# Fitting a minibinder to a histone acetyltransferase

How do you grip a surface where oily side chains lie among charges and exposed backbone? This site on a histone acetyltransferase from unclassified Halobacteriales mixes leucines and valines with arginines and glutamates. A binder must cover the nonpolar patches without stranding polar groups away from water.

Target sequence: MTDRLPVGGVQPSQPYVDATRLRSALSWFDADDPSYDPIPVIRLGEHDAAAARLDEPLDRPVALDGHTRALLAHLAGAETLRVERAEPDPALELDLDLYAECVGWCREAGVTRISDLVGRVVSPETFEREWIEQCHASPLYTGSEE

Starting minibinder, 70 residues: MSEIFKELKELFINIEGFEEFLKGFNAVDAGKESFEGMTLEEQIKALIRKLSKASPDSEVVKEVVEKLEN

The two are predicted to dock like this:
């Protein structure tokens, strides 16, 4: 189900945006025709186990993906984002603990809304070193599927 | 609307030698700058200035920076 949320009402789940991905998205992004794939969001605060991992309550939806296109929409002046509510299934429920940990890292870094990513566009090497490796080092990471 | 967004887009897409640009961009690293209280235009200008440090000799960069300062 596609909906719209204020840009400032979405919590990122990653504290960086890859510069190469941003450039690639700019080649197809049309600010006047927001046909980009909706941002998948979920209300982590409604899931007891994941919510318990947060130091403070979270009443805003969390972006599970699509941070690059969300940032572009913001930079293009959009006041709202196209979002799609992700519904948990058994496999996704296991991932919610990792997303809660990622949200915690974002909050510690001062990243609580999409606009906080404007100053966090980084090279692919920094993105890998500062973000991807952090995720893979988490005991919660289960991305063993090859 | 955003004429400044169009400048950001033109800069990022048209910058010559993108692989060399990324090496320079990595060297200037994303500082932990606070964008609190900035307007959208100010945020985009800040991003453009960050990008300009990675490739200061590019004619595209020089043109965009000159427009920002006027």

All structures here, and all verdicts on whether binding rises, falls or holds, are computed rather than measured. Each mutant is made from, and compared with, the current lead, initially the starting design. Replacements are always in the binder, and target residues are labelled as such.

## 1. Ser2 to Ile, Lys9 to Tyr

Ser2 has no lasting target contact. Lys9, in helix 1, rests against target Leu26 and hydrogen-bonds to the target's Phe29 backbone. Does this mutant lose or gain predicted affinity?

Prediction: It loses a great deal, and the starting design stays.

No reliable bound arrangement emerges, so contacts cannot tell us which replacement is responsible.

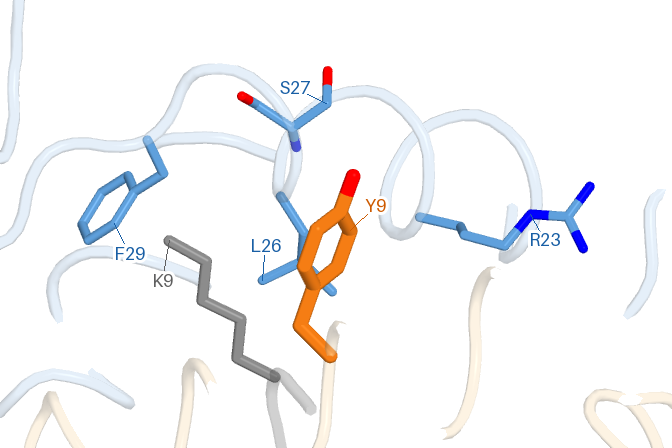
Lys9 to Tyr near target Arg23, Leu26, Ser27 and Phe29, with the old side chain gray, the new one orange and target residues blue. Here and below, any dashes link polar atoms that lie close in one sampled model; the discussion ignores those that don't recur across predictions.

## 2. Val28 to Pro, Glu36 to Ser, Leu40 to Val

Of these, only Leu40 in helix 3 consistently meets the target, at His74 and Leu75. True or false: the replacements cost some modelled binding.

Prediction: False; binding is about the same, and the lead is unchanged.

Val40 keeps target Leu75 but loses His74, suggesting that a smaller nonpolar residue can serve here.

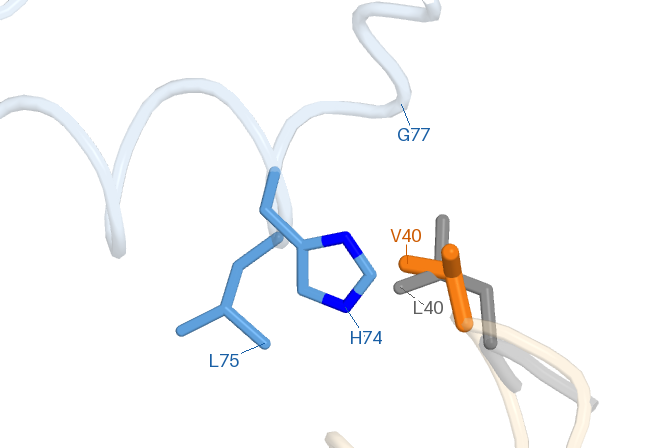
Leu40 to Val beside target His74, Leu75 and Gly77.

## 3. Glu36 to Ser

Glu36 sits in a loop without a regular target partner. Does replacing it alone raise or lower computed affinity?

Prediction: Neither; affinity is essentially unchanged, and Glu36 stays.

Serine finds no partner either, which probably explains the indifference.

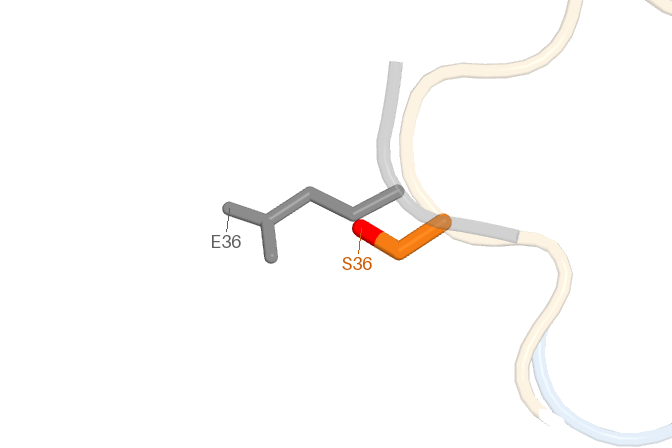
Glu36 to Ser, with no target residue close enough to show.

## 4. Ala27 to Lys

Ala27, in helix 2, does not engage the target. How does lysine affect predicted binding?

Prediction: Hardly at all, and it is not kept.

Lys27 also stays off the target. Binder Lys9 gains a hydrogen bond to the target's Leu26 backbone, without evident benefit.

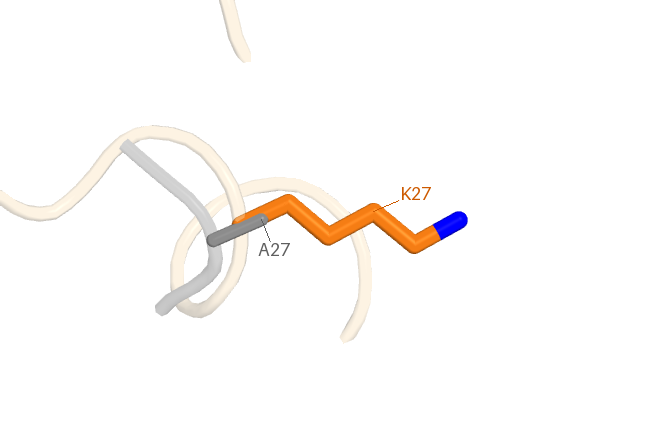
Ala27 to Lys, with no target residue in drawing range.

## 5. Phe25 to Arg

Phe25, in helix 2, lies across target Val121, Val122 and Ser123. Would you expect a loss or a gain of affinity?

Prediction: A loss, so the lead stands.

Arg25 makes no stable contact. Binder Leu22 picks up target Ala19, but binder Lys9 and Lys50 lose hydrogen bonds to the target backbone. A charged group seems poorly suited to this largely nonpolar stretch.

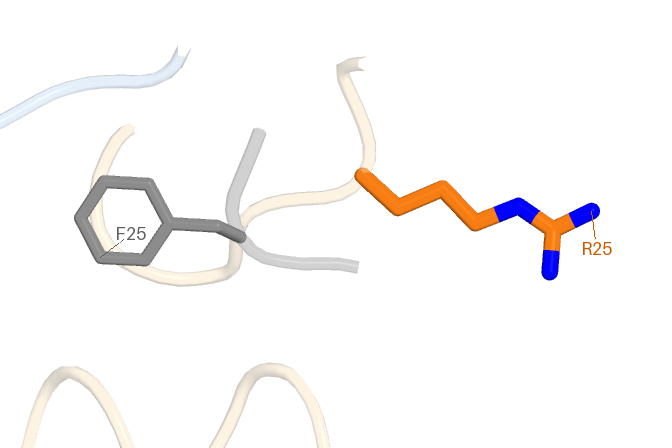
Phe25 to Arg, with the old binder overlaid on the new pose and no target residue near enough to draw.

## 6. Leu47 to Glu

Leu47, in helix 3, nestles against target Val121. True or false: glutamate weakens computed binding.

Prediction: True, severely. Leu47 stays.

The mutant has no convincing docked structure. A likely cause is the cost of stripping water from a carboxylate beside a nonpolar side chain.

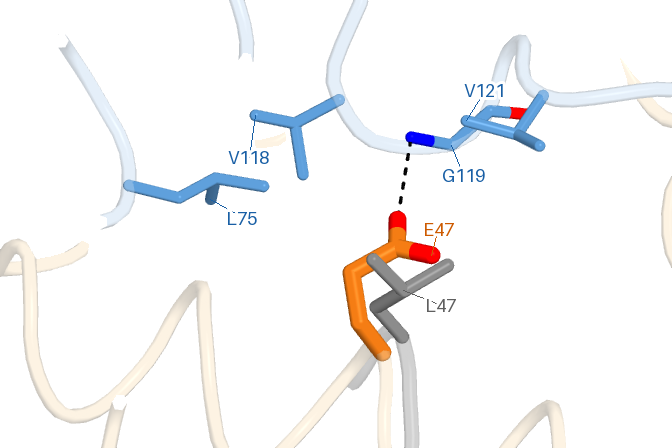
Leu47 to Glu among target Leu75, Val118, Gly119 and Val121.

## 7. Lys9 to Arg, Ile13 to Val, Leu40 to Gly

Lys9 meets target Leu26 and Phe29, Ile13 meets target Arg23, Leu26 and Ser27, and Leu40 covers target His74 and Leu75. Is modelled affinity gained or lost?

Prediction: It is lost, and none of the three is kept.

Arg9 hydrogen-bonds to the target backbone at Leu26 and Phe29, but Val13 and Gly40 only graze the surface. Binder Asn26 and Lys50 lose bonds to target Ser123 and Val121, respectively. Thinner packing may be responsible, though the effects cannot be separated.

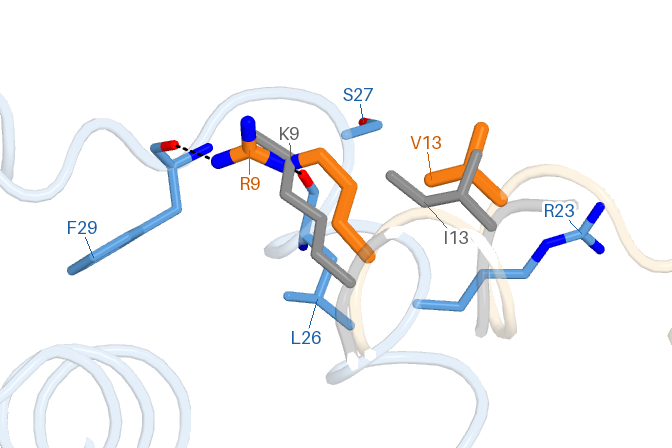
Ile13 to Val and Lys9 to Arg near target Arg23, Leu26, Ser27 and Phe29.

## 8. Met1 to Asn, Lys50 to Val

Met1 brushes target Ala76 and Gly77, while Lys50 in helix 3 hydrogen-bonds to the target's Val121 backbone. How is predicted binding affected?

Prediction: Very negatively. The lead is unchanged.

There is no trustworthy complex to inspect. Valine's low helix propensity might matter, but neither replacement is tested alone.

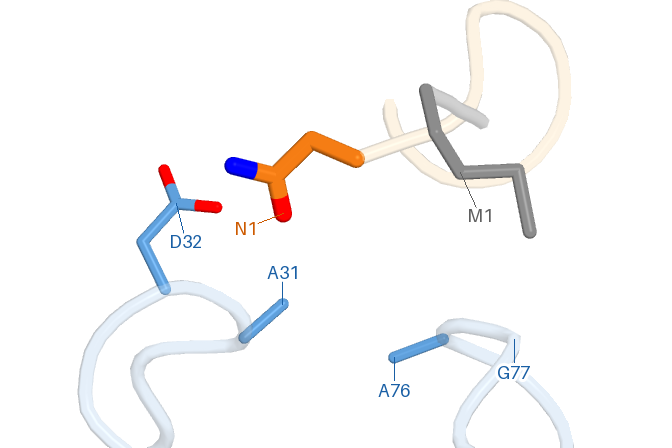
Met1 to Asn, overlaid on the earlier design's pose, near target Ala31, Asp32, Ala76 and Gly77.

## 9. Lys9 to Val

Lys9, which reaches target Leu26 and the Phe29 backbone, now changes alone. Does computed affinity fall or rise?

Prediction: It falls sharply, so Lys9 stays.

No dependable binding geometry appears. Short, branched valine plausibly lacks the reach needed here and suits the helix less well.

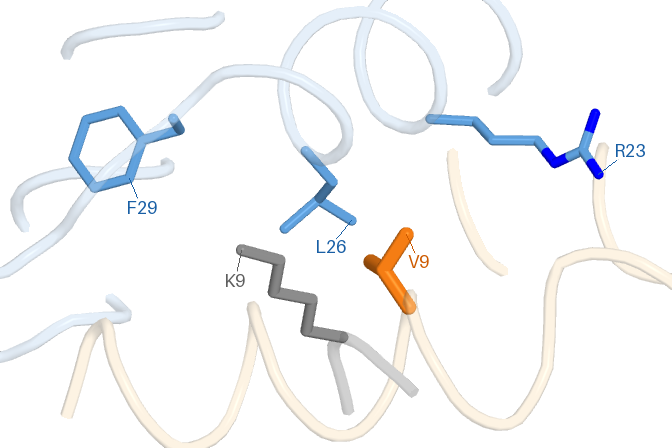
Lys9 to Val, overlaid on the earlier design's pose, near target Arg23, Leu26 and Phe29.

## 10. Phe12 to Leu, Ile13 to Gln

In helix 1, Phe12 touches target Leu22, Arg23 and Leu26, and Ile13 touches target Leu26 and Ser27. Both backbones hydrogen-bond to target Arg23. True or false: this pair costs predicted binding.

Prediction: False; it gains binding and becomes the current lead.

Leu12 keeps both target leucines and the Arg23 bond. Gln13 lies against target Leu26 and bonds to its backbone. Binder Asp29 gains contact with target Val122 and bonds to Ser123, while binder Phe5 loses target Leu26 and Lys9 loses its bond to target Phe29. Glutamine's mix of packing and hydrogen bonding may help, but the credit belongs to the pair.

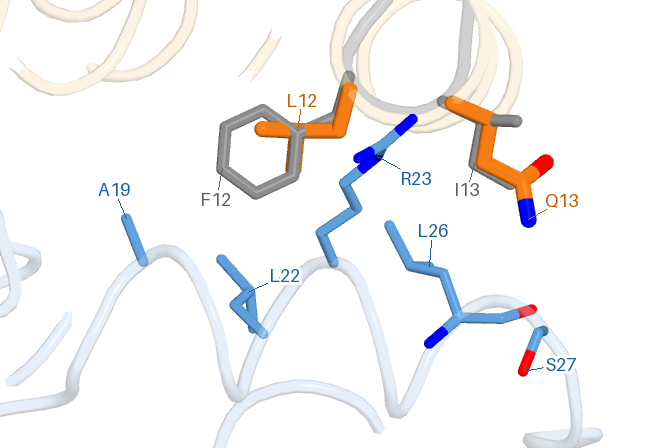
Phe12 to Leu and Ile13 to Gln near target Leu22, Arg23, Leu26 and Ser27.

## 11. Lys9 to Asn, Ile15 to Lys

Lys9 now simply leans on target Leu26, and loop residue Ile15 has no persistent contact. Does the mutant gain or lose modelled affinity?

Prediction: It loses heavily and is set aside.

Asn9 and Lys15 only skim target Leu26 and Arg23, respectively. Binder Gln13 lets go of target Leu26, although binder Phe5 regains it. Together with the valine result, this suggests that length matters at position 9.

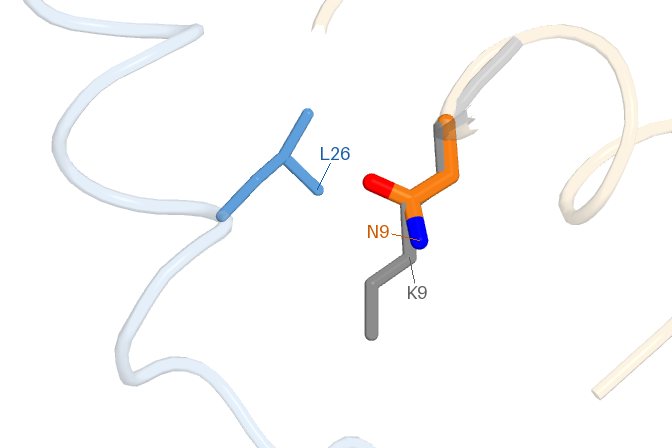
Lys9 to Asn beside target Leu26.

## 12. Phe25 to Leu, Glu33 to Ile, Lys50 to Ala

In this lead, Phe25 covers target Ala19 and Val121 through Ser123. Glu33 grazes target Gly119, and Lys50 bonds to the target backbone at Gly119 and Val121. How is computed binding affected?

Prediction: Positively. All three carry forward.

Leu25 touches target Val122 and Ser123, Ile33 remains marginal, and Ala50 disengages. The backbones of binder Gln13 and Lys32 gain bonds to target Arg23 and Gly119, respectively, while binder Asp29 loses its recent contacts. The smaller residue at 25 may let the neighboring loop settle differently, and Lys50's bonds appear dispensable here.

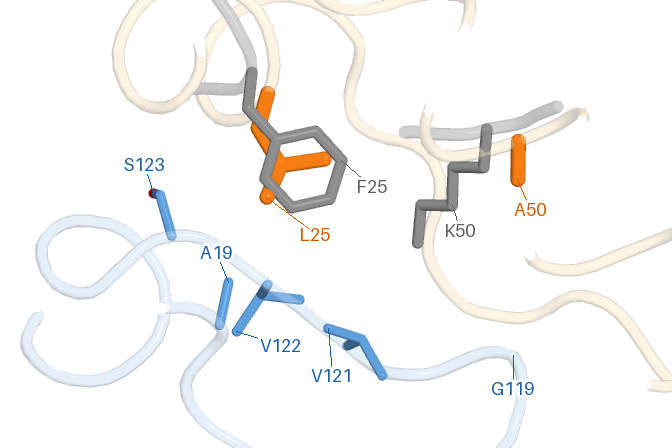
Phe25 to Leu and Lys50 to Ala near target Ala19, Gly119 and Val121 through Ser123.

## 13. Met1 to Ser, Phe35 to Tyr

Met1 now lacks a regular partner, while loop residue Phe35 sits on target Val118 and Gly119. Would you expect affinity to drop or climb?

Prediction: It climbs, giving a new lead.

Tyr35 keeps the same partners, and Ser1 lightly touches target Ala76. These contacts do not explain the gain.

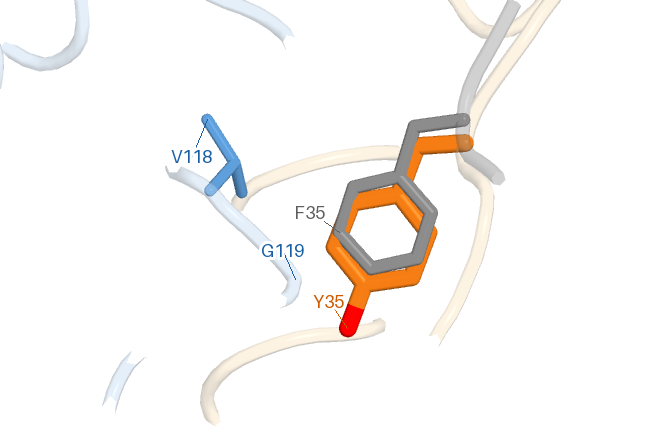
Phe35 to Tyr beside target Val118 and Gly119.

## 14. Asn26 to Tyr

Asn26, in helix 2, hydrogen-bonds to target Ser123, Glu125 and Thr126 and rests against that glutamate. True or false: tyrosine sacrifices some modelled binding.

Prediction: False; binding improves, and Tyr26 joins the lead.

Tyr26 lies against target Glu125 and hydrogen-bonds to target Arg129. The ring's breadth and reach probably outweigh both the lost bonds and a new like-charge approach between binder Asp29 and target Glu130.

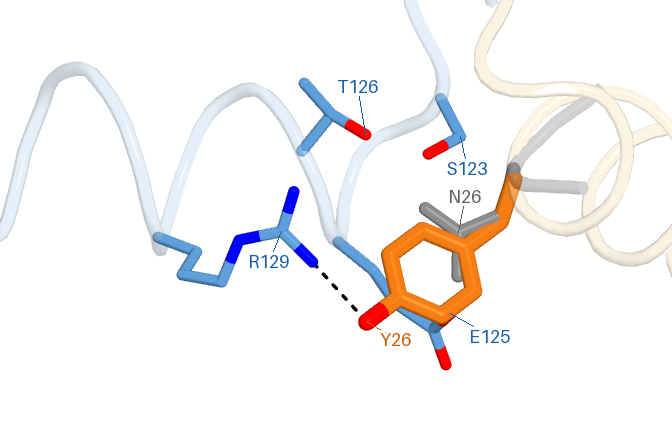
Asn26 to Tyr near target Ser123, Glu125, Thr126 and Arg129.

## 15. Leu22 to Val

The binder's Leu22, in helix 2, presses on target Pro124. Does valine gain or lose predicted affinity?

Prediction: It loses a lot. Leu22 stays.

Val22 meets target Ala19 instead. Among other shifts, binder Leu25 and Tyr26 lose their packing against target Ser123 and Glu125. The shorter side chain seems to unseat this part of helix 2.

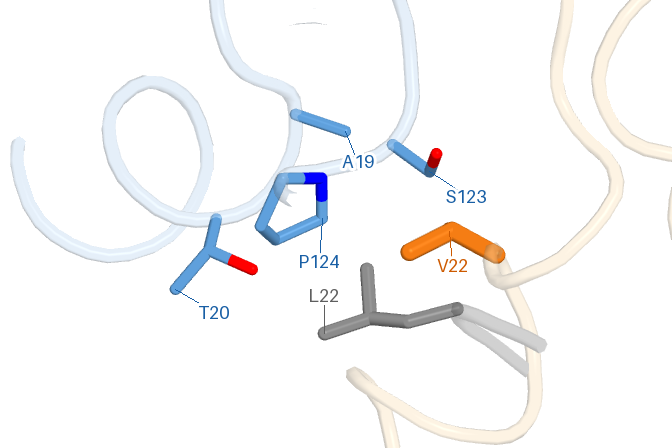
Leu22 to Val near target Ala19, Thr20, Ser123 and Pro124.

## 16. Gln13 to Phe, Gly31 to Gln

Gln13 hydrogen-bonds with target Arg23 and Leu26 and touches the latter's side chain. Gly31 skims target Tyr16 and Gly119 through Val122. How does computed binding respond?

Prediction: Very negatively, and neither is kept.

Phe13 contacts target Arg23, Leu26 and Ser27 without those bonds, and Gln31 just brushes target Gly119. Binder Lys32 loses a salt bridge to target Glu130, and Ile33 a backbone bond to target Gly119. Lost polar pairing, a disturbed loop or both could be responsible.

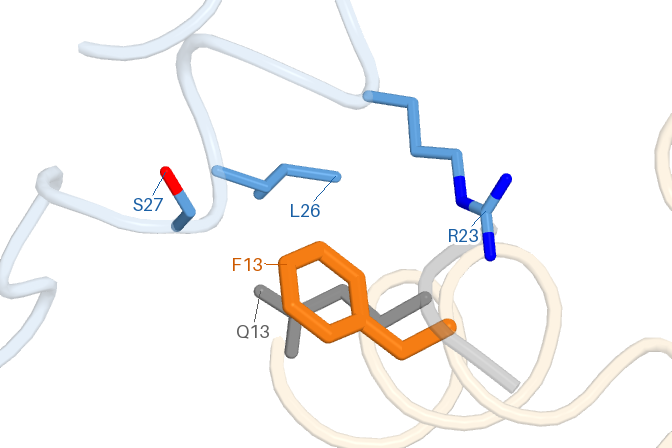
Gln13 to Phe beside target Arg23, Leu26 and Ser27.

## 17. Leu25 to Phe

Leu25 now rests on target Ser123. Does restoring the original phenylalanine lower or raise modelled affinity?

Prediction: It lowers it greatly. Leu25 stays.

Phe25 reaches target Val121 and Val122, and binder Phe18 and Leu22 gain target Ala19. Binder Tyr26 loses target Glu125, and the backbone bond to target Gly119 passes from binder Lys32 to Gly31. The larger ring probably shifts helix 2 out of its favored seat.

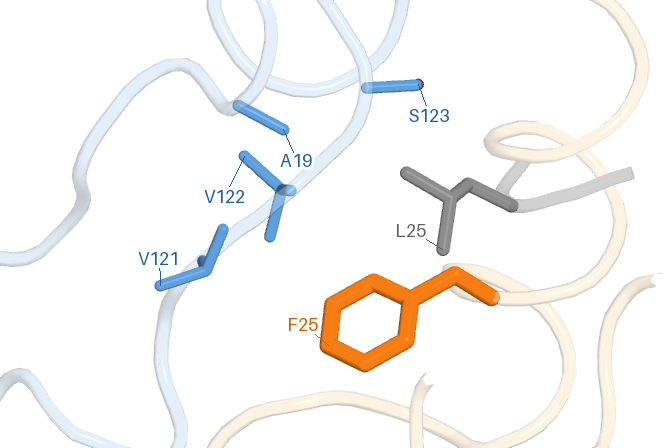
Leu25 to Phe near target Ala19, Val121, Val122 and Ser123.

## What this target wants

The best design is mutant 14, which also carries the replacements from mutants 10, 12 and 13. Its interface is confidently modelled, and it is predicted to bind far better than the start.

Final sequence: SSEIFKELKELLQNIEGFEEFLKGLYAVDAGKISYEGMTLEEQIKALIRALSKASPDSEVVKEVVEKLEN

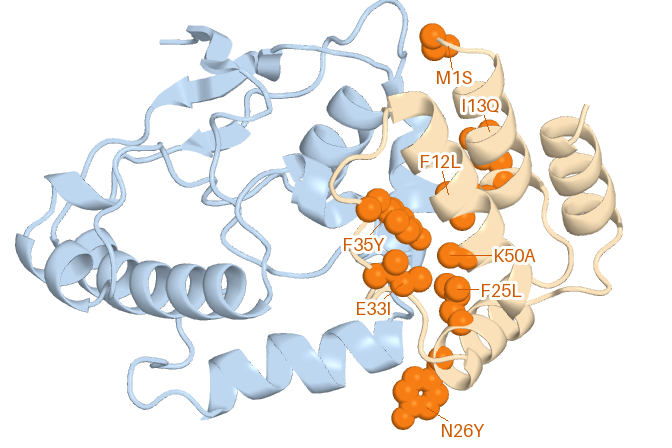
The final complex, with the target pale blue, the binder pale orange and side chains that differ from the start as orange spheres.

The predictions favor nonpolar cover for target Leu72, Leu75, Val118 and Val121, supplied by binder Phe5, Tyr35, Leu40, Ile44 and Leu47, with Gln43 hydrogen-bonding to target His74. Phe5, Gln43 and Ile44 are never varied, so their roles rest on contacts alone. Around target Arg23 and Leu26, the favored set is a long Lys9, an aliphatic Leu12 and a hydrogen-bonding Gln13.

Along target Ser123 to Arg129, the models prefer leucines at binder positions 22 and 25 and tyrosine at 26. The following loop pairs its backbone with target Gly119, while binder positions 27 and 36 tolerate the replacements tried.

The predictions argue against shortening binder residues 9 or 22, placing charge at 25 or 47, and returning an aromatic ring to 25 in the final interface.